# Substitutions in a nanobody directed at phosphodiesterase subunit delta

The target was retinal rod rhodopsin-sensitive cGMP 3',5'-cyclic phosphodiesterase subunit delta.

Target sequence: MNLRDAETGKILWQGTEDLSVPGVEHEARVPKKILKCKAVSRELNFSSAEQMEKFRLEQKVFFKGQCLEEWFFEFGFVIPNSMNTWQSLIEAAPESQMMPANVLTGNVVIETKFYDDNLLVSTSRVRLFYV

Starting nanobody, numbered sequentially along its chain: QVQLVESGGGLVQAGGSLRLSCAASGFTVYERVMYWYRQAPGKEREWVAAIIRRSPLTEYADSVKGRFTISRDNAKNTVYLQMNSLKPEDTAVYYCYVHYYESYWGQGTQVTVSA

A model of the two together, with the target as the first chain:
Amino acid sequence: MNLRDAETGKILWQGTEDLSVPGVEHEARVPKKILKCKAVSRELNFSSAEQMEKFRLEQKVFFKGQCLEEWFFEFGFVIPNSMNTWQSLIEAAPESQMMPANVLTGNVVIETKFYDDNLLVSTSRVRLFYV
Amino acid sequence: QVQLVESGGGLVQAGGSLRLSCAASGFTVYERVMYWYRQAPGKEREWVAAIIRRSPLTEYADSVKGRFTISRDNAKNTVYLQMNSLKPEDTAVYYCYVHYYESYWGQGTQVTVSA
């Protein structure tokens, strides 16, 4: 997965680990400067052994267990075993950006729920550290 | 239409107290994270406190922790900043802030703390 500054195209963060694995809280170290970006472009590469009719994500931004923001992204139909690239524009979460990095770091958890239409496929959690 | 109106500023001696109010309209304060900022002459605007949506959870800048308390009254759709043990370095214009589809700032209220 790649995160880019949507205005400059510069890579801000690049991850090689599968952060979608359920049952564990993943950790990610992101540069502090991401908090100053107006928008971030996310590139996800994925495949599925199962056909999906309406693949989508629900993401919640938690700060110390409280939901600050919720985001919705829809990909749509997924052909079994196809290789897919999903680019999403993430406008910065202004409420989480108004607190300094030293308050946010280690206290922000991104919860992602992967759906096929109304069927919950999996849930993953990533704790953010701003470095 | 979103509007934030601060009040309660004034002149106070060091060690004194003030309570600032931020009357909000056009949205529900309980549904959003509400913030206080301040800007002293010649300085950048700095974060002071936040109260998290749908939660009693509050956060403070280190410089005010233990002296300032942010709160809200949902019936009045109003956010407060109780400022105790005031110091001359607390002298600033205090701003209420919210993001509700766009960023909104109040007009500010002046707080002056004399030695």
């Amino acid at each position: 997965m790649n995160l880019r500054d949507a205005e400059t195209g510069k890579i801000l963060w690049q991850g090689t680990e599968d952060l979608s694995v359920p049952g564990v809280e993943h950790e990610a170290r992101v540069p502090k400067k991401i908090l100053k970006c107006k928008a971030v472009s996310r590139e996800l590469n994925f495949s599925s052994a199962e056909q999906m009719e309406k693949f989508r994500l629900e993401q919640k931004v938690f700060f110390k267990g409280q939901c600050l923001e919720e985001w919705f992204f829809e990909f749509g139909f997924v052909i079994p075993n196809s290789m897919n690239t999903w680019q999403s524009l993430i406008e910065a979460a202004p409420e989480s950006q108004m607190m300094p990095a030293n308050v946010l770091t280690g206290n922000v958890v991104i919860e992602t729920k992967f759906y096929d239409d109304n069927l919950l496929v999996s849930t993953s959690r990533v704790r953010l550290f701003y470095v | 239409q979103v509007q934030l109106v601060e009040s309660g500023g004034g002149l106070v001696q060091a060690g004194g107290s003030l309570r600032l109010s931020c009357a909000a309209s056009g949205f529900t304060v309980y549904e959003r994270v509400m913030y206080w900022y301040r800007q002293a002459p010649g300085k950048e605007r700095e974060w002071v406190a936040a109260i998290i949506r749908r939660s009693p959870l509050t956060e403070y800048a280190d410089s005010v922790k233990g002296r300032f308390t942010i709160s809200r009254d949902n019936a009045k759709n109003t956010v407060y900043l109780q400022m105790n043990s005031l110091k001359p370095e607390d002298t600033a214009v205090y701003y209420c802030y919210v993001h509700y589809y766009e960023s909104y700032w109040g007009q500010g209220t002046q707080v002056t703390v004399s030695a």

All structures and effects on binding described here were predicted by computation, and none was measured.

## CDR2 and the neighbouring CDR1

The first round combined p.Val33Tyr in the binder's CDR1 with p.Glu59Asp in its CDR2. Val33 had only grazed target Leu68, whereas Glu59 had rested against target Phe63, Met99 and Val103 and formed a salt bridge with Lys64. Of the two designs, the starting nanobody was predicted to be by far the better binder, and it was retained. The variant could not be placed reliably on the target. Aspartate may have been too short to preserve the glutamate's contacts, but the bulky tyrosine could also have been responsible.

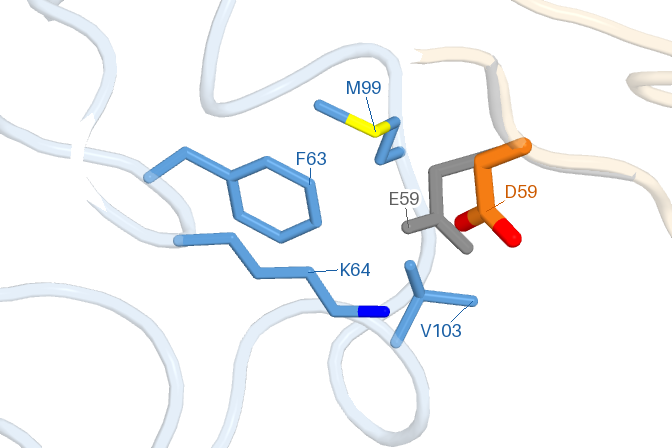
Close-up of p.Glu59Asp laid onto the earlier pose, with the old side chain in gray, the new one in orange and target Phe63, Lys64, Met99 and Val103 in blue. Here and below, any dashes link polar atoms that lie close in one sampled model; the text counts only contacts that most of the models share.

The next substitution, p.Arg53Ser, replaced a CDR2 arginine that had hydrogen-bonded to the backbone of target Cys67 and leaned on Leu68, both in a strand. With serine introduced, predicted affinity held roughly steady, and the change was not adopted. Ser53 made only glancing contact with target Gln66, Cys67 and Leu68, suggesting that the arginine's contacts were dispensable when a small polar residue took its place.

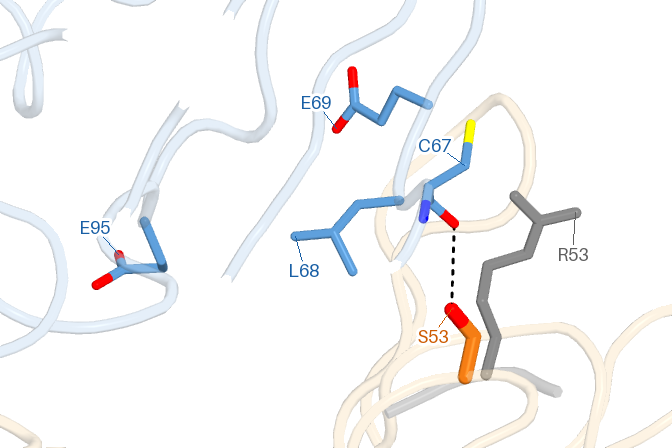
The p.Arg53Ser substitution beside target Cys67, Leu68, Glu69 and Glu95.

## The CDR3 edge

In CDR3, p.Tyr101Gly removed an aromatic side chain that had made no lasting contact with the target. The complex was predicted to form more readily, and the variant became the best design so far. Gly101 had no consistent partner either, so direct contacts did not explain the gain, although a change in the loop's flexibility was one possibility.

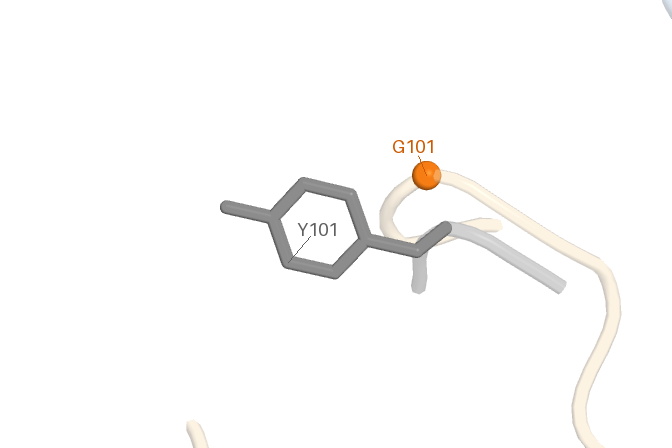
The p.Tyr101Gly substitution, with no target residue near enough to be drawn.

On this background, p.His99Tyr enlarged a CDR3 residue that had just brushed target Ala93 and Glu95. It was an essentially neutral change for modelled binding, and histidine stayed. Tyr99 settled against target Pro94, while binder Ile52 lost its contact with target Leu68, so the gain and the loss may have offset each other.

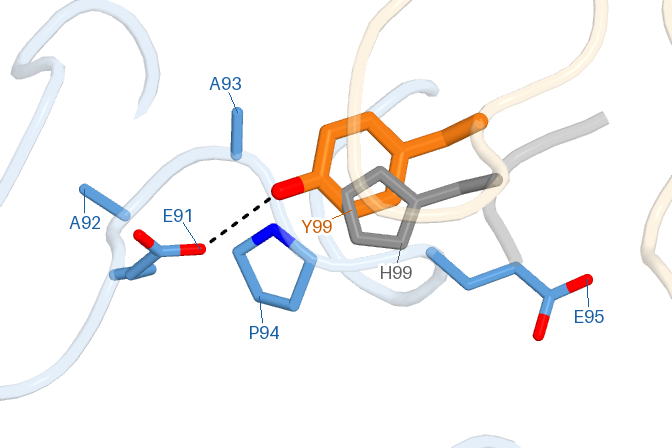
The p.His99Tyr substitution alongside the target segment from Glu91 to Glu95.

## CDR1 and CDR2 between the target's strands and helix

The following round paired p.Val33Lys with p.Glu59Trp. Binder Val33 had by then been resting on target Leu68, and Glu59 still joined target Phe63, Met99, Val103 and Lys64. According to the prediction, the pair severely impaired binding, and it was discarded. No dependable arrangement of the complex emerged. Placing a charge beside a leucine and exchanging a salt bridge for a large ring were both plausible costs, but their effects could not be separated.

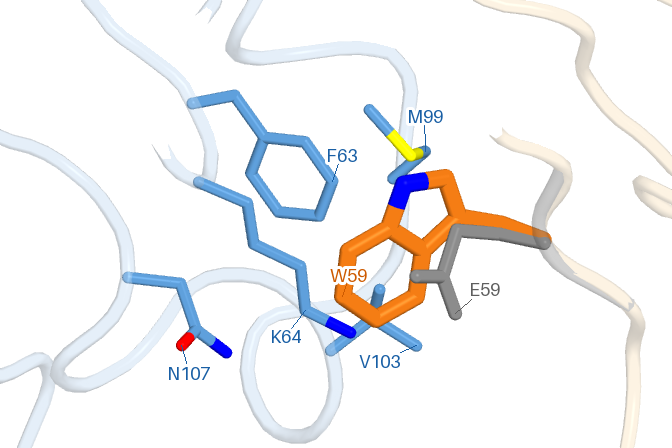
The p.Glu59Trp substitution laid onto the earlier pose, among target Phe63, Lys64, Met99, Val103 and Asn107.

With p.Tyr35Phe, the binder lost the hydroxyl of a CDR1 residue that had hydrogen-bonded to the backbone of target Glu95 and lain against Met98. The substitution was expected to leave the strength of the complex about unchanged and was not kept. Phe35 only skimmed target Gln97 and Met99, which implied that the tyrosine's interactions had offered little net benefit.

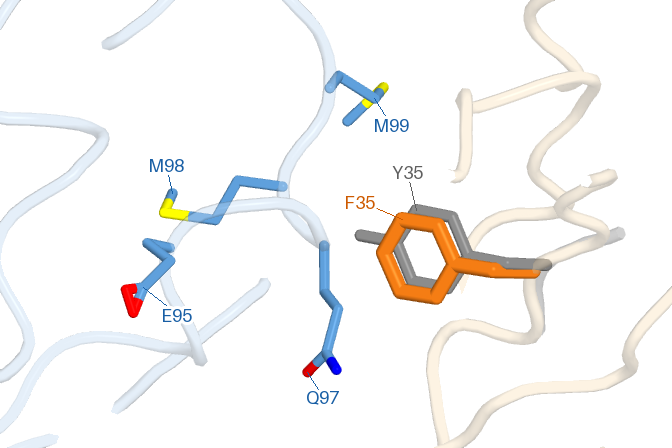
The p.Tyr35Phe substitution near target Glu95, Gln97, Met98 and Met99.

Two CDR2 substitutions, p.Arg53Gly and p.Ser55Thr, were then made together. Arg53 had lain along target Cys67 and Leu68, hydrogen-bonding to the latter's backbone, and Ser55 had touched target Gln66. Between this variant and the best design so far, the prediction strongly favoured the existing design. The variant had no trustworthy binding position. Glycine may have loosened the loop, or the branched threonine may have crowded the target strand, but neither could be blamed individually.

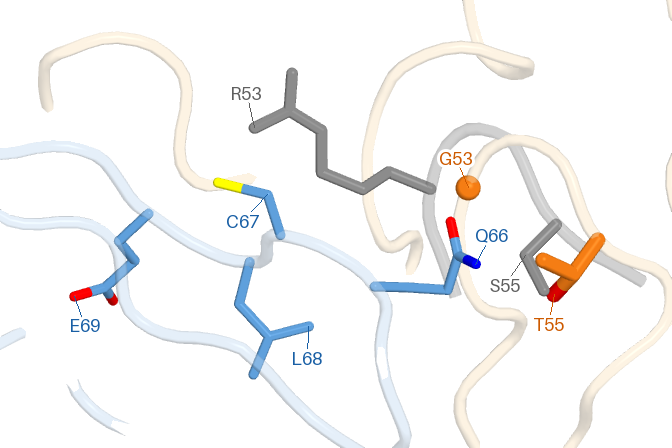
The p.Arg53Gly and p.Ser55Thr substitutions opposite target Gln66, Cys67, Leu68 and Glu69.

In CDR1, p.Arg32Lys was combined with p.Tyr35Gly. Arg32 had formed a salt bridge with target Glu95, while Tyr35 had bonded to that residue's backbone and contacted target Met98. With both introduced, computed affinity rose, and the pair was carried forward. Lys32 preserved the salt bridge, and Gly35 scarcely reached Met98. Binder Val33 gained contact with target Met98, and binder Ile52 exchanged target Leu68 for Met99. Removing the ring may have let the methionines settle closer to the binder, although this round alone could not apportion the credit.

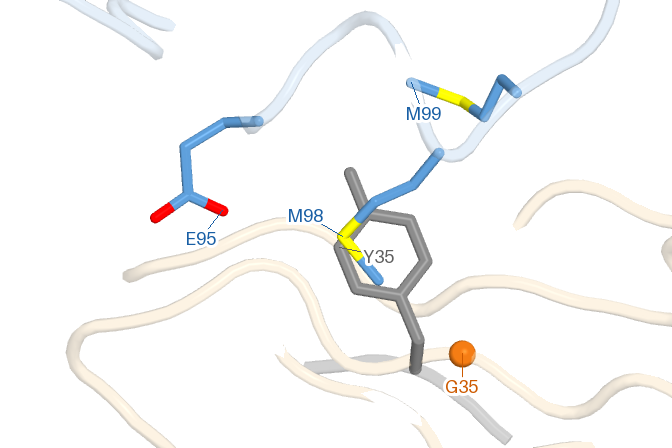
The p.Tyr35Gly substitution with target Glu95, Met98 and Met99.

## CDR2 around target Phe63

The next round introduced p.Ile52Trp and p.Glu59Phe. Binder Ile52 had contacted target Phe63, Gln66 and Met99, and Glu59 had lain across target Phe63, Met99 and Val103 while pairing with Lys64. The complex was predicted to form less readily, so neither substitution was retained.

The binder shifted on the target. Trp52 contacted target Leu68, Pro94, Glu95 and Met99 and hydrogen-bonded to Glu69 and the Leu68 backbone, while Phe59 met target Phe63, Leu68 and Met99. Other new interactions included a salt bridge from binder Arg53 to target Glu69. However, the bridge to Lys64 disappeared, and binder Lys32 and Val33 lost their hold on target Glu95. The new contacts apparently did not repay these losses.

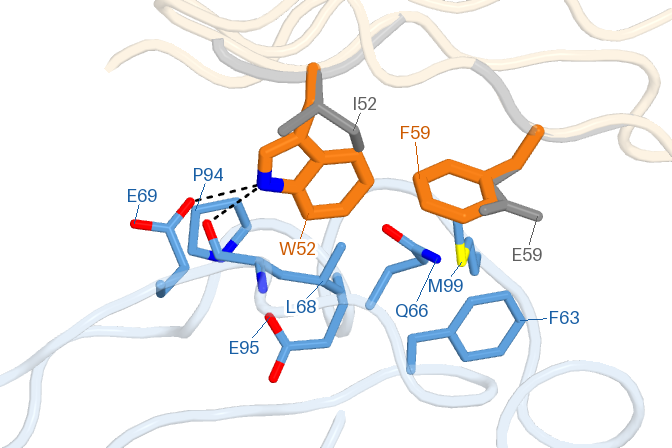
The p.Ile52Trp and p.Glu59Phe substitutions, with the old binder laid onto the new pose, among target Phe63, Gln66, Leu68, Glu69, Pro94, Glu95 and Met99.

Nearby, p.Leu57Tyr replaced a binder leucine that had sat against target Phe63 and Lys64. It was a setback for predicted binding, and leucine remained. Tyr57 kept both partners and added target Gln66, but its neighbours rearranged. Binder Ile52 moved from target Phe63 to Leu68, and Arg53 lost its hydrogen bond to the backbone of target Cys67. Although binder Trp47 and Ser55 gained hydrogen bonds, the larger ring may have disturbed the fit of CDR2 as a whole.

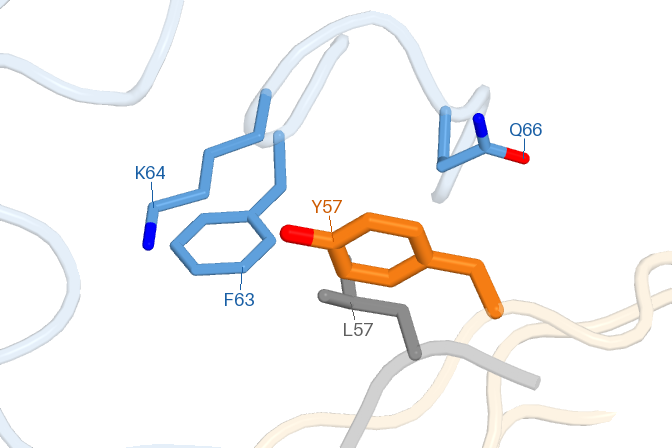
The p.Leu57Tyr substitution beside target Phe63, Lys64 and Gln66.

## The loops surrounding target Glu95 and Met98

In CDR3, p.His99Arg altered a histidine that by this stage hydrogen-bonded to target Glu91 and leaned on Pro94. The model indicated that it probably made no difference to binding, and it was set aside. Arg99 retained target Pro94, reached Met98 and hydrogen-bonded to Gln97 instead of Glu91. As with tyrosine earlier, this position seemed able to trade partners at little cost or benefit.

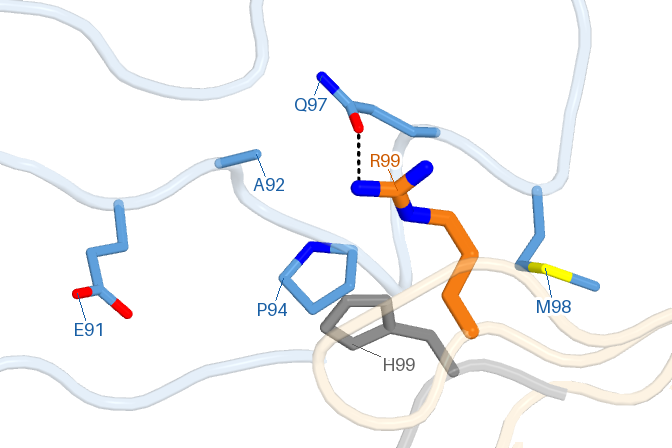
The p.His99Arg substitution with target Glu91, Ala92, Pro94, Gln97 and Met98.

The p.Arg53Leu substitution put a hydrophobic side chain where the binder's arginine had bonded to the backbone of target Cys67 and rested on Leu68. It was expected to weaken the complex and was rejected. Leu53 found no stable partner, and binder Lys32 and Val33 again let go of target Glu95, although binder Tyr97 and His99 gained contacts with target Met98. Since serine had been tolerated on an earlier background, the cost plausibly came from nonpolar bulk and the disruption around Glu95 more than from the missing charge.

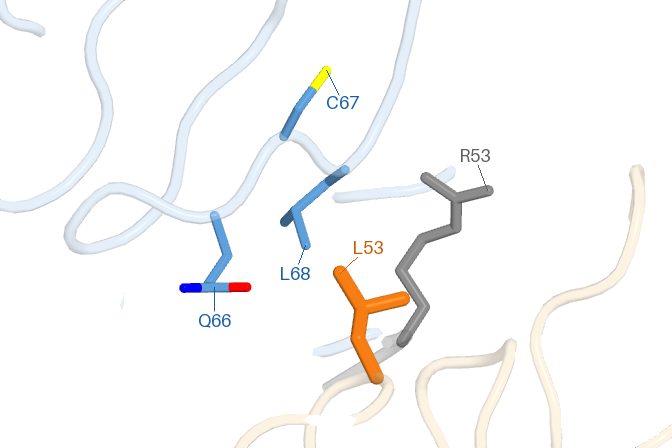
The p.Arg53Leu substitution near target Gln66, Cys67 and Leu68.

Next, p.Lys32Arg restored the original CDR1 residue in place of the lysine that paired with target Glu95. Neither the variant nor the best design so far was clearly the better predicted binder, so lysine stayed. Arg32 made the same salt bridge, indicating that either positive side chain served. This reversal also pointed to p.Tyr35Gly as the likely source of the earlier paired gain.

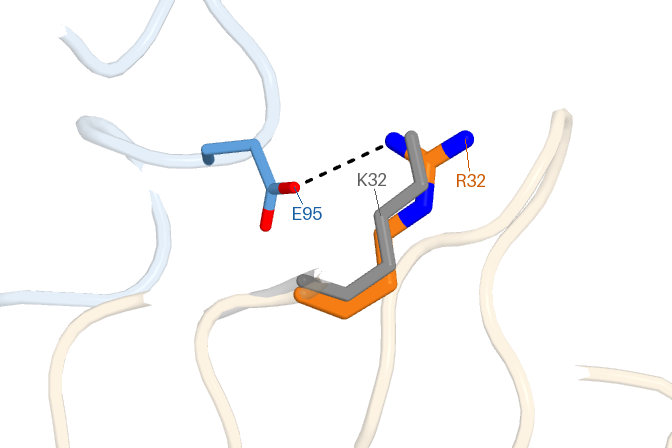
The p.Lys32Arg substitution facing target Glu95.

At the base of CDR3, p.Tyr97Lys replaced a tyrosine that had lain against target Met98. With lysine in place, predicted affinity increased, and the variant became the best design so far. Lys97 still contacted Met98, presumably through the hydrocarbon part of its side chain. Binder Trp47 took over from Tyr37 in hydrogen-bonding to the Met98 backbone, and binder Arg53 gained contact with target Glu95. A slimmer, more flexible residue may have allowed this helical stretch of the target to seat more comfortably.

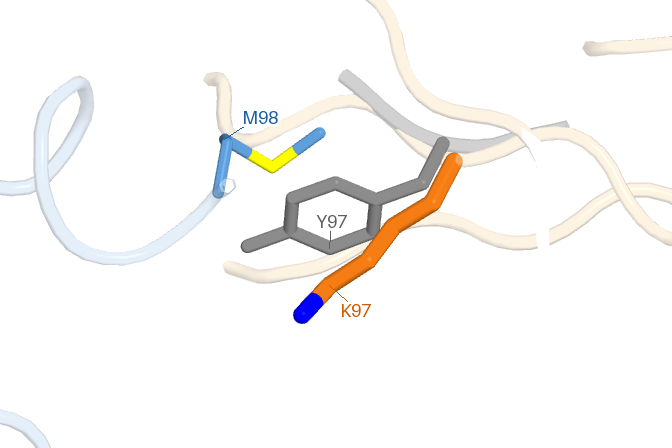
The p.Tyr97Lys substitution beside target Met98.

Further along CDR3, p.Gly101Phe returned a ring to a position where glycine had made only faint contact with target Glu91. The complex was computed to form about as readily as before, and glycine was kept. Phe101 merely brushed target Ala92 and Ala93. Its tolerance argued against simple removal of bulk as the reason for the earlier gain here, which remained unexplained.

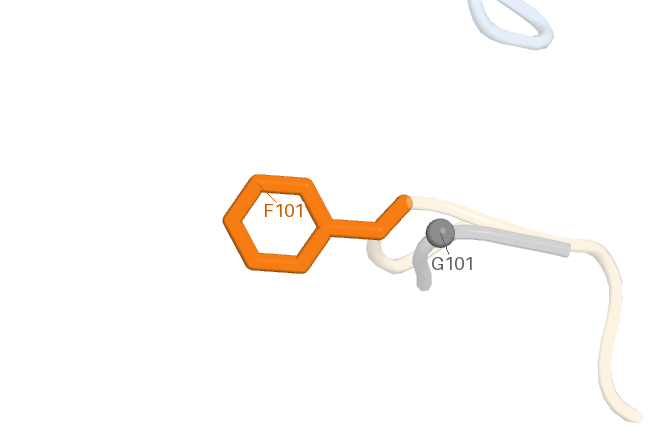
The p.Gly101Phe substitution, with no target residue within drawing distance.

## The CDR2 contact surface

The p.Arg53Tyr substitution replaced the binder arginine that now lay against target Leu68 and Glu95. It was unfavourable for modelled binding and was not carried forward. Tyr53 kept both contacts and added hydrogen bonds to the backbones of target Cys67 and Leu68, but binder Ala50 lost touch with target Met99. Accommodating the ring may have drawn CDR2 away from that methionine, at a cost the extra bonds did not recover.

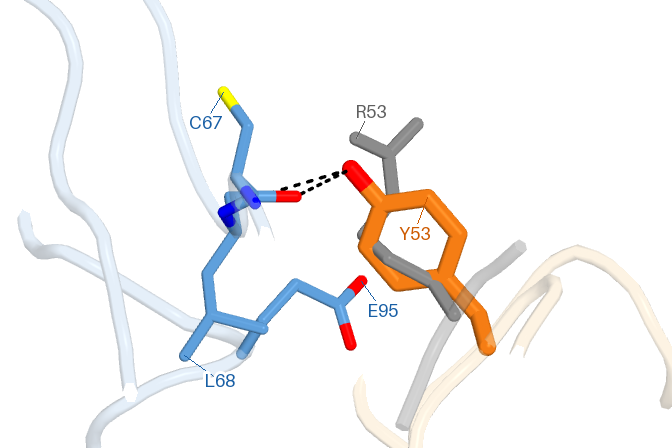
The p.Arg53Tyr substitution with target Cys67, Leu68 and Glu95.

With p.Glu59Arg, the charge was reversed on the binder residue that spanned target Phe63, Met99 and Val103 and paired with Lys64. By prediction, this greatly impaired binding, and glutamate was retained. No reliable bound structure was obtained, but repulsion from target Lys64 was a reasonable explanation. Unlike the earlier paired substitutions, this one tied the loss to position 59 alone.

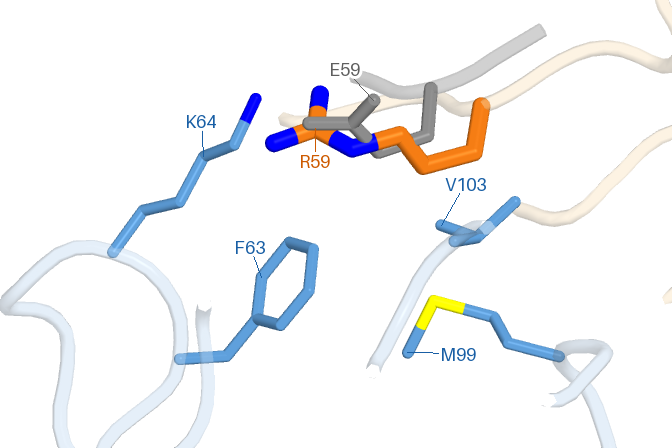
The p.Glu59Arg substitution among target Phe63, Lys64, Met99 and Val103.

The p.Ile52Ser substitution shortened a binder side chain that had nestled among target Phe63, Gln66, Leu68 and Met99. It was expected to weaken the complex, and isoleucine stayed. Ser52 hardly reached Phe63, Gln66 and Met99. Binder Arg53 turned toward target Glu69, Pro94 and the Leu68 backbone, while it, Lys32 and Val33 all lost interactions with target Glu95. Isoleucine probably filled a hydrophobic space and thereby helped to hold the neighbouring loops in register.

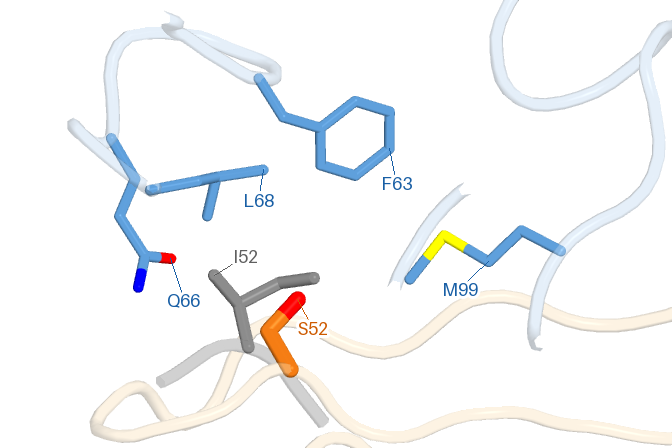
The p.Ile52Ser substitution among target Phe63, Gln66, Leu68 and Met99.

## The interface as a whole

The best design overall carried p.Arg32Lys, p.Tyr35Gly, p.Tyr97Lys and p.Tyr101Gly. It was predicted to bind far better than the starting nanobody, although its interface was modelled with only moderate certainty.

Final sequence: QVQLVESGGGLVQAGGSLRLSCAASGFTVYEKVMGWYRQAPGKEREWVAAIIRRSPLTEYADSVKGRFTISRDNAKNTVYLQMNSLKPEDTAVYYCKVHYGESYWGQGTQVTVSA

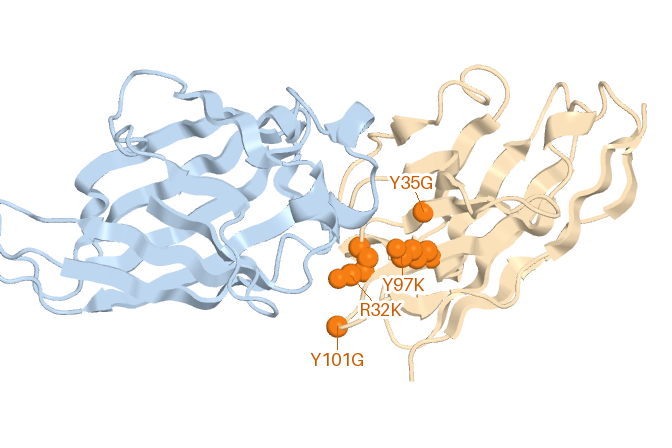
The whole final complex, with the target in pale blue, the binder in pale orange and the side chains that differ from the start as orange spheres.

The predictions favoured a binder that covered the target's hydrophobic Phe63, Leu68, Met98, Met99 and Val103 while pairing with the charges of Lys64 and Glu95. In CDR2, this meant glutamate at position 59 and medium-sized aliphatic residues at 52 and 57, with Ala50 and framework Trp47 also resting on target Met99. In CDR1, either lysine or arginine at 32 engaged target Glu95, aided by the backbone of Val33. Near target Met98, glycine at 35 and lysine at 97 appeared preferable to tyrosine. Position 53 accepted arginine or serine, 99 was permissive, and 101 fared similarly with glycine or phenylalanine.

The predictions disfavoured a positive charge at binder position 59, serine at 52, tyrosine at 57, and leucine or tyrosine at 53. Larger residues at 33 and 52, other replacements at 59, and glycine at 53 with threonine at 55 fared poorly only in pairs, so their individual costs remained uncertain. In general, additional contacts were not rewarded when they came at the expense of the existing hydrophobic fit or the hold on target Glu95.